Student: Which surface of the target, a DUF3225 domain-containing protein, does this nanobody cover?

The target sequence is: MEEFDRASVEAEIRAEFEAYEAALGANDVERLTGFFWEDPRAARLSPGGGLYGHDQIAGFRKARDVSDIARELSEVRITAFSADFGTATCEYRRLGSGRRGAQSQVWMRRPEGWRIVSAHVSLDA

The starting nanobody is: QLQLVESGGGLVQAGGSMRLSCAASRNIASLWVGWHRQAPGKQRELVAKIIFEFTSYADSVKGRFTISRDNTKNTVYLQMNSLKVEDTAVYYCAAFDFDNMDEYWGQGTQVTVSS

Computed backbone of the complex, before any changes:
């Protein structure tokens, strides 16, 4: 029984991805932090640096300058690879500055629910 | 938009101590801030970095160097103890705003360790 309902898993990840994006737009620090795997192996990277572990991610959410975080998404793609694992990828444009970027998230079903275990975010100059 | 100014460098005897300071022109609480160094003829290398209470060090300086910061002064420090001739280099303060993909560098301060 290694087969899984791909459409159902992708719908679950999409709902989590959409909840994450809503929390980001509202700067709901507690919810944003809660989407990440509470483990030192979680990572949120960008070109030139990153945050390693849930505690660094939590600190960043609290300290982040949110004056230009609202964004428009495009090319949103949810891909399930198993019952417990998939990715969410998108391109985005920050509404304030007009700067464009891209995002990859790895989602895993954990005992506590779906969690982002790894993410990469880039932003053009 | 972010200026970094290093101070505290100079000449010191091997075995001695020195503290470098990096003053930032604005709030750096959400940035990785680090010290890099470049010896003559060598590539620039990361020595230490800090974000919030989290620190990381190059193996060559662990136990001898301590990075710290004072957010009320927008300043990052590098305490260098048990200095070796191999620590001779120009030391640069750098800050990386990984959220906006902006990288800022100071002009550097010379540290010379004499035997």
């Amino acid at each position: 029984m290694e087969e899984f309902d791909r459409a159902s898993v992708e719908a679950e990840i999409r709902a989590e991805f959409e909840a994450y994006e809503a929390a980001l737009g509202a700067n709901d620090v507690e919810r944003l932090t809660g989407f990440f795997w509470e483990d030192p192996r979680a990572a949120r990277l960008s070109p030139g640096g990153g945050l390693y572990g849930h505690d660094q991610i939590a600190g960043f959410r609290k300290a982040r300058d949110v004056s230009d975080i609202a964004r428009e998404l495009s090319e949103v793609r949810i891909t399930a690879f198993s019952a417990d694992f998939g990715t969410a990828t998108c391109e985005y444009r920050r509404l304030g500055s007009g700067r464009r970027g891209a995002q990859s998230q790895v989602w895993m079903r954990r005992p506590e629910g779906w969690r982002i275990v790894s993410a990469h975010v880039s932003l053009d100059a | 938009q972010l200026q970094l100014v290093e101070s505290g460098g100079g000449l010191v005897q091997a075995g001695g101590s020195m503290r470098l300071s990096c003053a930032a022109s604005r709030n750096i609480a959400s940035l990785w801030v680090g010290w890099h160094r470049q010896a003559p003829g060598k590539q620039r290398e990361l020595v230490a970095k800090i974000i919030f209470e989290f620190t990381s060090y190059a193996d060559s300086v662990k136990g001898r160097f301590t990075i710290s910061r004072d957010n009320t002064k927008n300043t990052v420090y590098l305490q260098m103890n048990s200095l070796k001739v191999e620590d001779t280099a120009v030391y640069y303060c750098a800050a990386f705003d990984f959220d906006n993909m902006d990288e800022y560098w100071g002009q550097g301060t010379q540290v010379t360790v004499s035997s």

Tutor: It covers one face of a helix, a neighbouring glycine-rich stretch and several arginines. All structures and outcomes here are computed, with no experimental confirmation. Residues are numbered sequentially along each chain, not by an antibody scheme.

The binder's S30 in CDR1, with F52 and F54 in CDR2, meets the helix between target D55 and A63. Binder W32 and F96 face the target's G48 to G50. Further along CDR3, F98 lies against target L51 and F60, D99 pairs with target R44, R64 and R94, and M101 reaches the strand carrying target L123.

Student: What happens with F to S at position 52 and F to Q at position 54 of the binder?

Tutor: The pair is predicted to weaken binding, so the starting design remains the running best. The F52 ring rests on target G59, F60 and A63, and F54 on target D55 and Q56. The mutant cannot be placed reliably, so its contacts are unknown. Polar side chains probably cover the helix less well than flat rings, but neither mutation can be blamed alone.

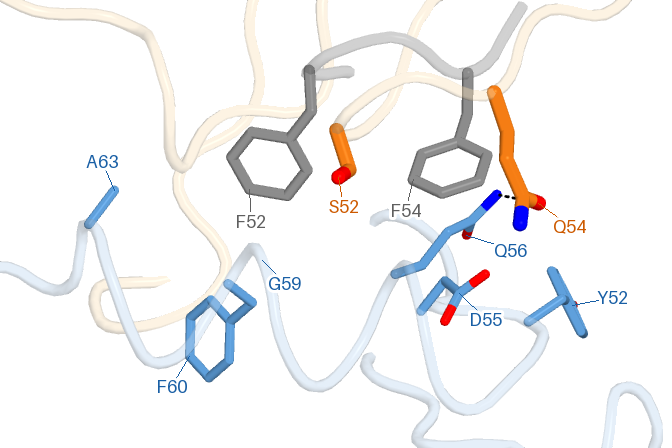
Binder F to S at position 52 and F to Q at position 54 near target D55, Q56, G59, F60 and A63, with old side chains gray, new ones orange and target residues blue. These views use one predicted model apiece and draw its polar contacts as dashes; the discussion ignores those that don't recur across predictions.

Student: And F to Y at position 98?

Tutor: That is predicted to weaken binding and is dropped. F98 sits among target R44, G49, L51 and F60, with a backbone hydrogen bond to target S46. The mutant's position is uncertain, but the added hydroxyl may be too bulky or polar for this largely greasy spot.

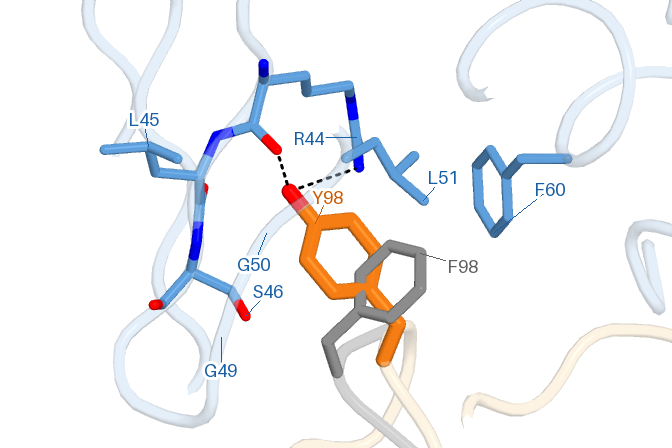
Binder F to Y at position 98, among target R44, S46, G49, L51 and F60.

Student: What about F to Y at position 52?

Tutor: Weaker binding is predicted, so F52 stays. No trustworthy arrangement emerges for the tyrosine. Phenylalanine covers target G59, F60 and A63, none of which offers a side-chain partner for a hydroxyl, and that may be the difficulty.

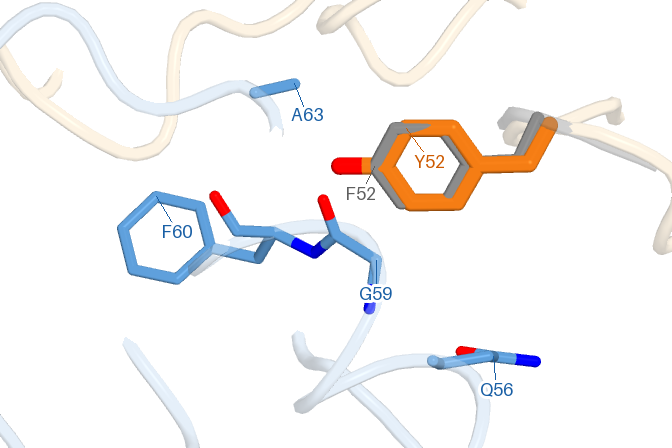
Binder F to Y at position 52, beside target Q56, G59, F60 and A63.

Student: How does S to R at position 30 fare?

Tutor: Predicted binding is about unchanged, and serine is retained. Arginine keeps serine's contact with target A63 and adds a salt bridge to target D65. Other contacts shift too: binder F96 gains target S46, while D99 loses its salt bridge to target R44 and binder W32 and F98 each lose a hydrogen bond. The gains and losses may cancel.

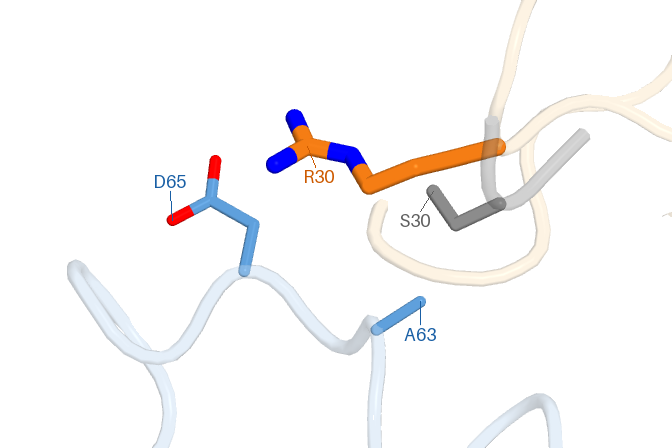
Binder S to R at position 30, near target A63 and D65.

Student: What does F to V at position 52 do?

Tutor: It is predicted to weaken binding and is set aside. The modelled complex is too uncertain to give contacts. Valine is hydrophobic but short, and plausibly cannot span target G59, F60 and A63 as the ring does.

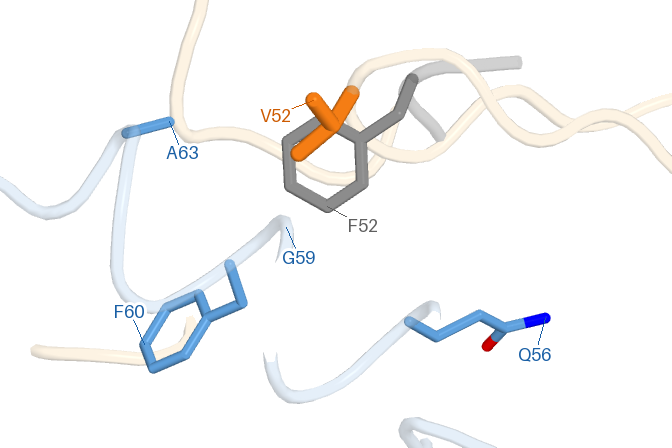
Binder F to V at position 52, facing target Q56, G59, F60 and A63.

Student: And W to S at position 32?

Tutor: Binding is expected to stay much the same, and the running best keeps W32. Tryptophan donates a hydrogen bond to the backbone of target G50, whereas serine makes no lasting contact. CDR3 adjusts, with F98 reaching target G50 and moving its backbone hydrogen bond from target S46 to R44. The tryptophan's bond seems dispensable here.

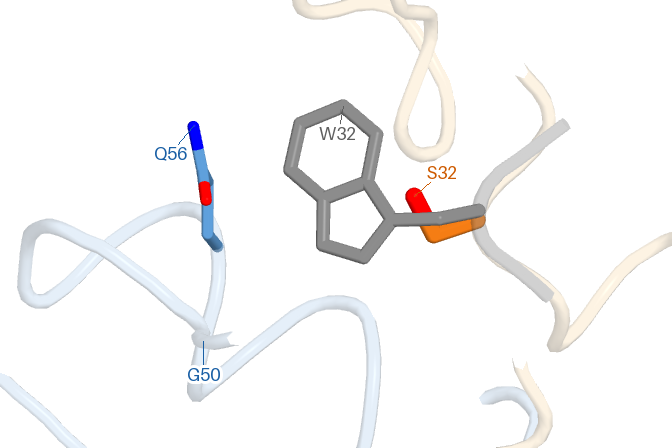
Binder W to S at position 32, near target G50 and Q56.

Student: What about F to S at position 96 with D to I at position 99?

Tutor: Together they are predicted to weaken binding, and neither is kept. F96 lies over target G48 and G49, while D99 forms salt bridges with target R44, R64 and R94. The mutant has no dependable placement. Removing a negative charge from among arginines looks costly, though the lost ring could also matter.

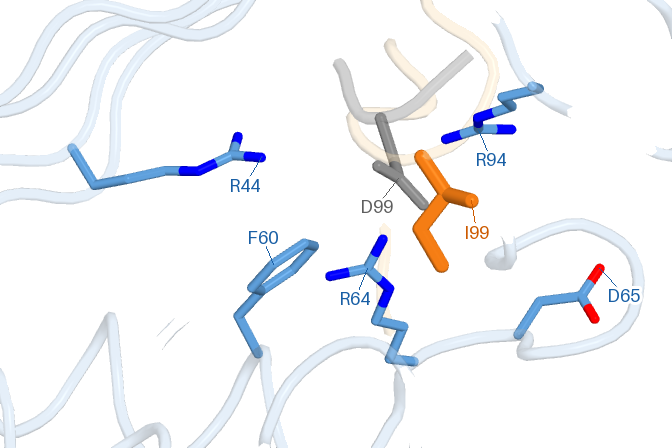
Binder D to I at position 99, among target R44, F60, R64, D65 and R94.

Student: How about M to L at position 101?

Tutor: The prediction is weaker binding, so methionine stays. It fits against target S46, P47, S122 and L123, while leucine's contacts cannot be established. Perhaps a flexible, unbranched chain settles where a branched one cannot.

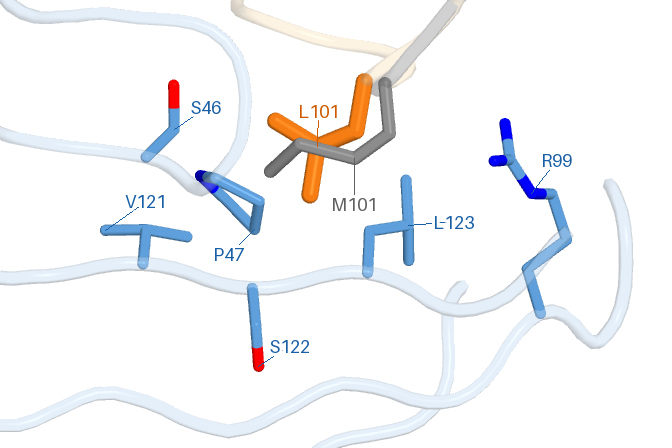
Binder M to L at position 101, beside target S46, P47, S122 and L123.

Student: What comes of F to Y at position 96?

Tutor: This mutation is predicted to strengthen binding, and the mutant becomes the running best. Phenylalanine lies against target G48 and G49, yet tyrosine only grazes G48. The contacts do not explain the gain.

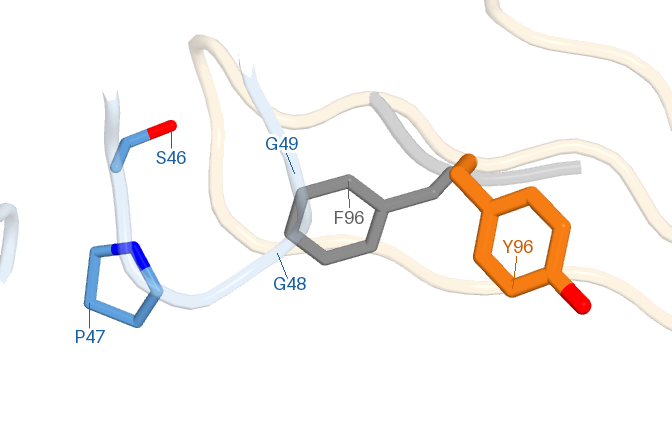
Binder F to Y at position 96, beside target S46, P47, G48 and G49.

Student: And Y to R at position 96?

Tutor: Arginine is predicted to weaken binding, so Y96 carries forward. Both side chains merely brush target G48. Binder F98 and N100 gain backbone hydrogen bonds to that glycine, but W32 loses its bond to target G50, and D99 loses its contact with target F60 and its backbone bond to target R94. That rearrangement may be the cost.

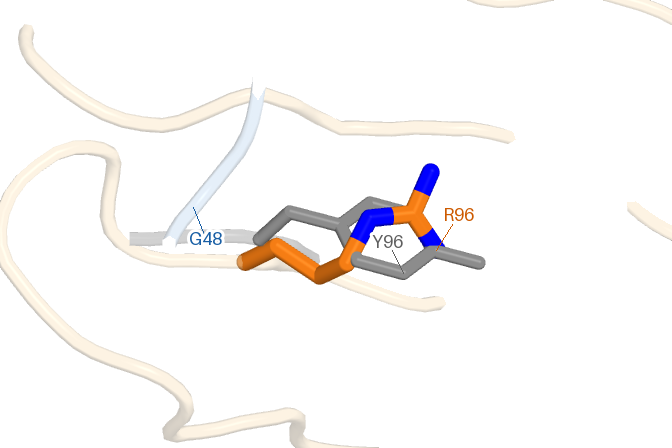
Binder Y to R at position 96, next to target G48.

Student: What does N to K at position 100 do?

Tutor: It is predicted to strengthen binding and joins Y96 in the running best. Asparagine hydrogen-bonds to target R94; lysine instead forms a salt bridge with target D65, keeping the backbone bond to target R99. Binder Y96 now hydrogen-bonds to target S46 and the G48 backbone. These gains may outweigh the losses, which include the bond from W32 to target G50 and the salt bridge from D99 to target R44.

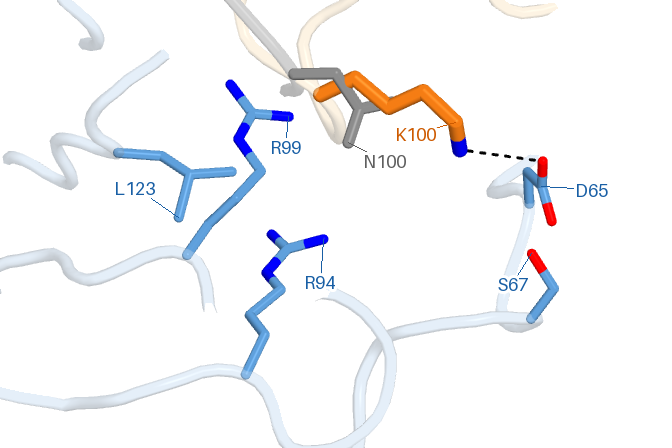
Binder N to K at position 100, among target D65, S67, R94, R99 and L123.

Student: How does F to V at position 52 fare in this background?

Tutor: It is predicted to weaken binding greatly and is discarded. Here phenylalanine touches target G59 and F60, while valine reaches only G59. Binder D99 also loses target F60, although binder I51 gains target L51. Leaving F60 less covered is a likely cause.

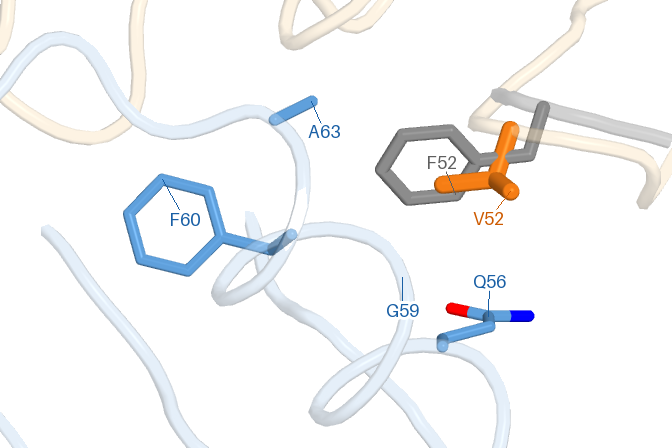
Binder F to V at position 52, alongside target Q56, G59, F60 and A63.

Student: What about A to L at position 29 with F to L at position 98?

Tutor: Stronger binding is predicted, and both enter the running best. Alanine has no steady partner, whereas L29 reaches target A63. L98 gives up target G49 but keeps G50, L51, F60 and the backbone bond to R44. Binder Y96 picks up target G49, and W32 regains its bond to target G50. Extra hydrophobic contact on the helix and an easier fit in CDR3 could each help, but their shares cannot be separated.

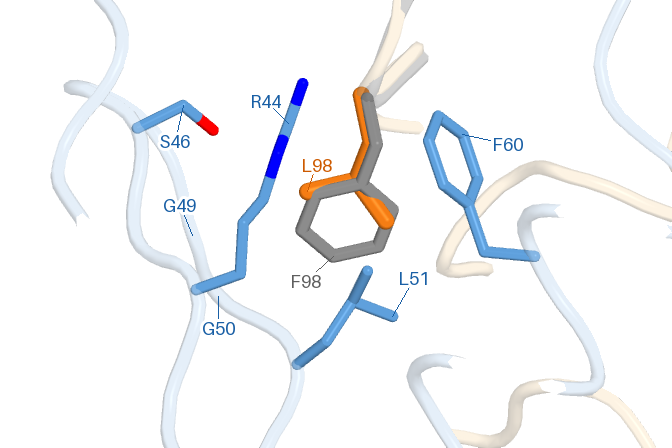
Binder F to L at position 98, among target R44, G49, G50, L51 and F60.

Student: And D to E at position 102?

Tutor: That leaves predicted binding roughly level, so D102 remains. Either acid forms a salt bridge with target R99, suggesting that the extra length matters little.

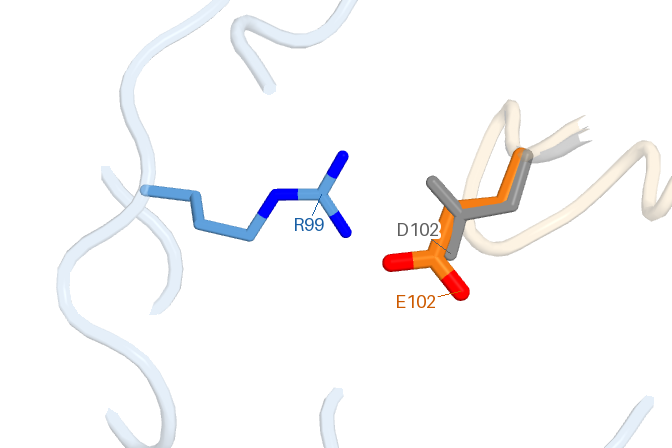
Binder D to E at position 102, next to target R99.

Student: What happens with L to H at position 31 and F to V at position 52?

Tutor: Little change in binding is predicted, and neither is adopted. Neither residue at position 31 holds a contact with the target. Valine keeps target G59 but loses F60 and A63, and binder L98 loses target G50. Since valine alone does poorly in earlier backgrounds, H31 or the leucines at 29 and 98 may compensate, but the contacts do not show how.

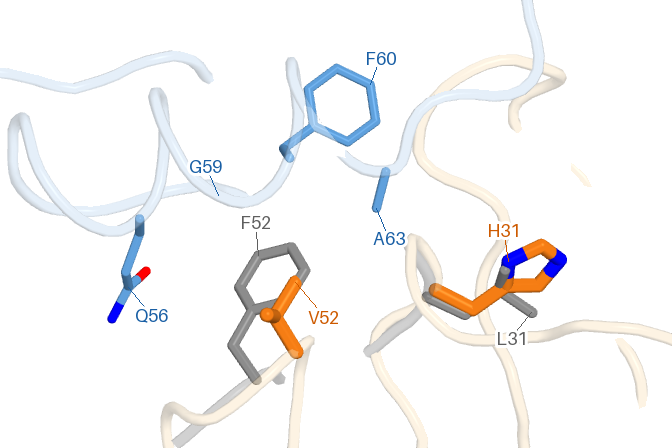
Binder L to H at position 31 and F to V at position 52, with target Q56, G59, F60 and A63.

Student: How about W to Q at position 32 with Y to T at position 96?

Tutor: This mutant is predicted to bind far more weakly and is dropped. In the running best, W32 bonds to the backbone of target G50, while Y96 covers target S46, G48 and G49 and hydrogen-bonds to S46 and G48. Where the mutant sits is unclear. Glycines leave their backbone exposed to flat rings, so losing both rings may hurt, though neither mutation is isolated.

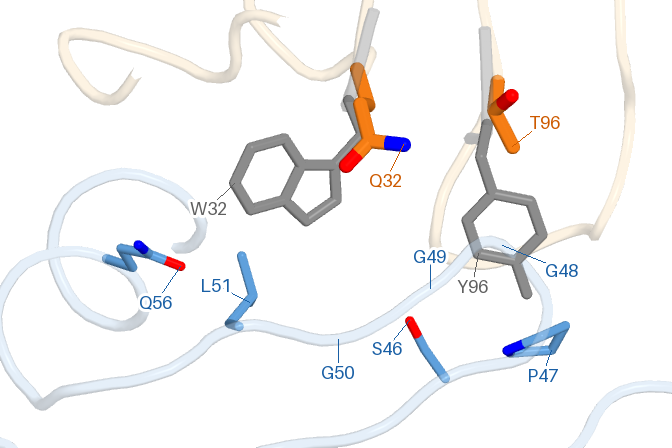
Binder W to Q at position 32 and Y to T at position 96, along target S46 to L51.

Student: And Y to H at position 96 with D to P at position 99?

Tutor: They are predicted to weaken binding sharply, and the running best stands. No reliable complex emerges. Histidine may fall short of tyrosine's bonds to target S46 and G48. Proline cannot replace aspartate's salt bridges to target R64 and R94, and it restricts the loop's backbone. Either or both could be responsible.

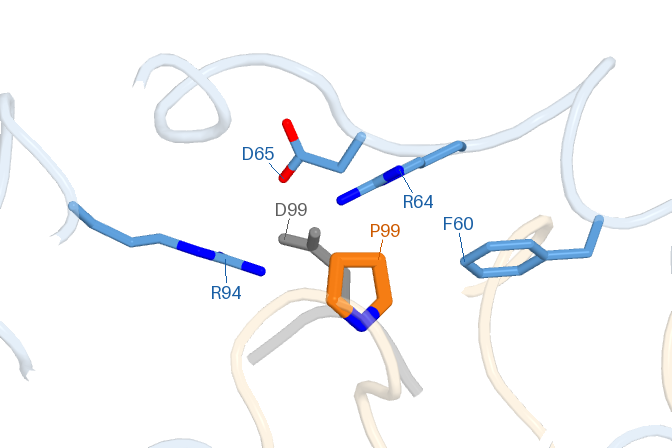
Binder D to P at position 99, near target F60, R64, D65 and R94.

Student: What about L to V at position 98 with D to T at position 102?

Tutor: Binding is predicted to weaken, so neither is kept. Valine retains target L51, F60 and the backbone bond to R44, but loses G50. Threonine makes only a glancing contact with target R99, where aspartate has a salt bridge. Shorter reach and lost charge are both plausible causes.

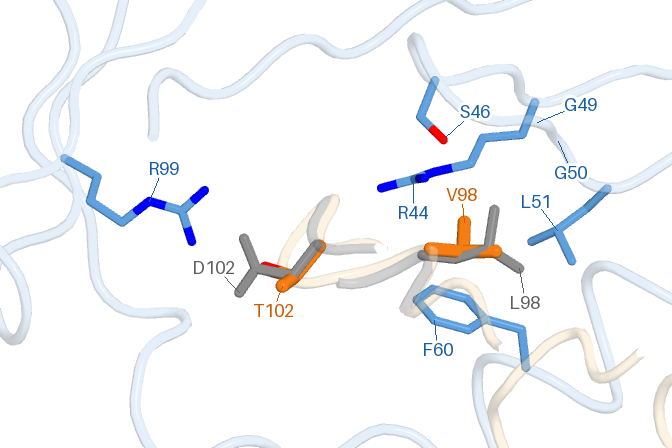
Binder L to V at position 98 and D to T at position 102, with target R44, G50, L51, F60 and R99.

Student: What comes of S to R at position 30 with W to Y at position 32?

Tutor: The combination is predicted to weaken binding a great deal and is not kept. Serine touches target F60 and A63; arginine bonds to the backbone of target F60 and K62 and lies along A63 and R64. Y32 keeps the bond to target G50 and rests on G49 and G50. However, binder Y96 loses target G49 and its bond to G48, and L98 loses its backbone bond to target R44. The new CDR1 contacts may come at the expense of CDR3, even though D99 gains target D65.

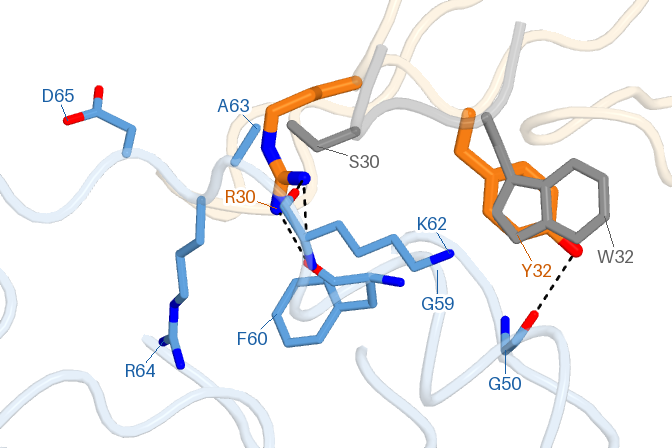
Binder S to R at position 30 and W to Y at position 32, with target G50, F60, K62, A63 and R64.

Student: Which design is best overall?

Tutor: The one combining A to L at position 29, F to Y at position 96, F to L at position 98 and N to K at position 100. It is predicted to bind far more strongly than the start, with moderate confidence in the modelled interface.

Its sequence is: QLQLVESGGGLVQAGGSMRLSCAASRNILSLWVGWHRQAPGKQRELVAKIIFEFTSYADSVKGRFTISRDNTKNTVYLQMNSLKVEDTAVYYCAAYDLDKMDEYWGQGTQVTVSS

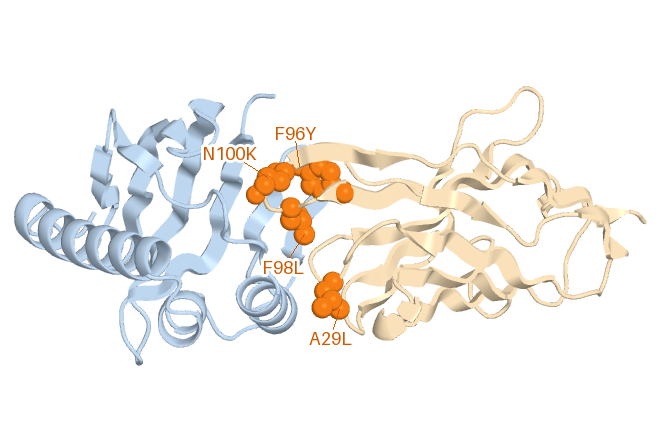
The whole final complex, with the target pale blue, the binder pale orange and side chains that differ from the start as orange spheres.

Student: So what does this target want from a binder?

Tutor: The predictions favor hydrophobic cover on the helix, from binder L29, F52 and F54, with phenylalanine the safest choice at 52 although valine is tolerated in one combination. In CDR3 they favor tyrosine at 96 against the target's glycines, leucine at 98 against target L51 and F60, and methionine at 101. The support for the two leucines is joint.

They also favor acids at binder positions 99 and 102, facing the target's arginines, though those charges are only ever removed alongside another mutation. Lysine is preferred to asparagine at 100, for uncertain reasons: in the final model it lacks the salt bridge to target D65 and sits near the like charge of target R94.

The predictions argue against tyrosine at 52 or 98, arginine at 96, leucine at 101, swapping pairs of interface rings for smaller polar groups, and adding CDR1 contacts that cost CDR3 its hydrogen bonds.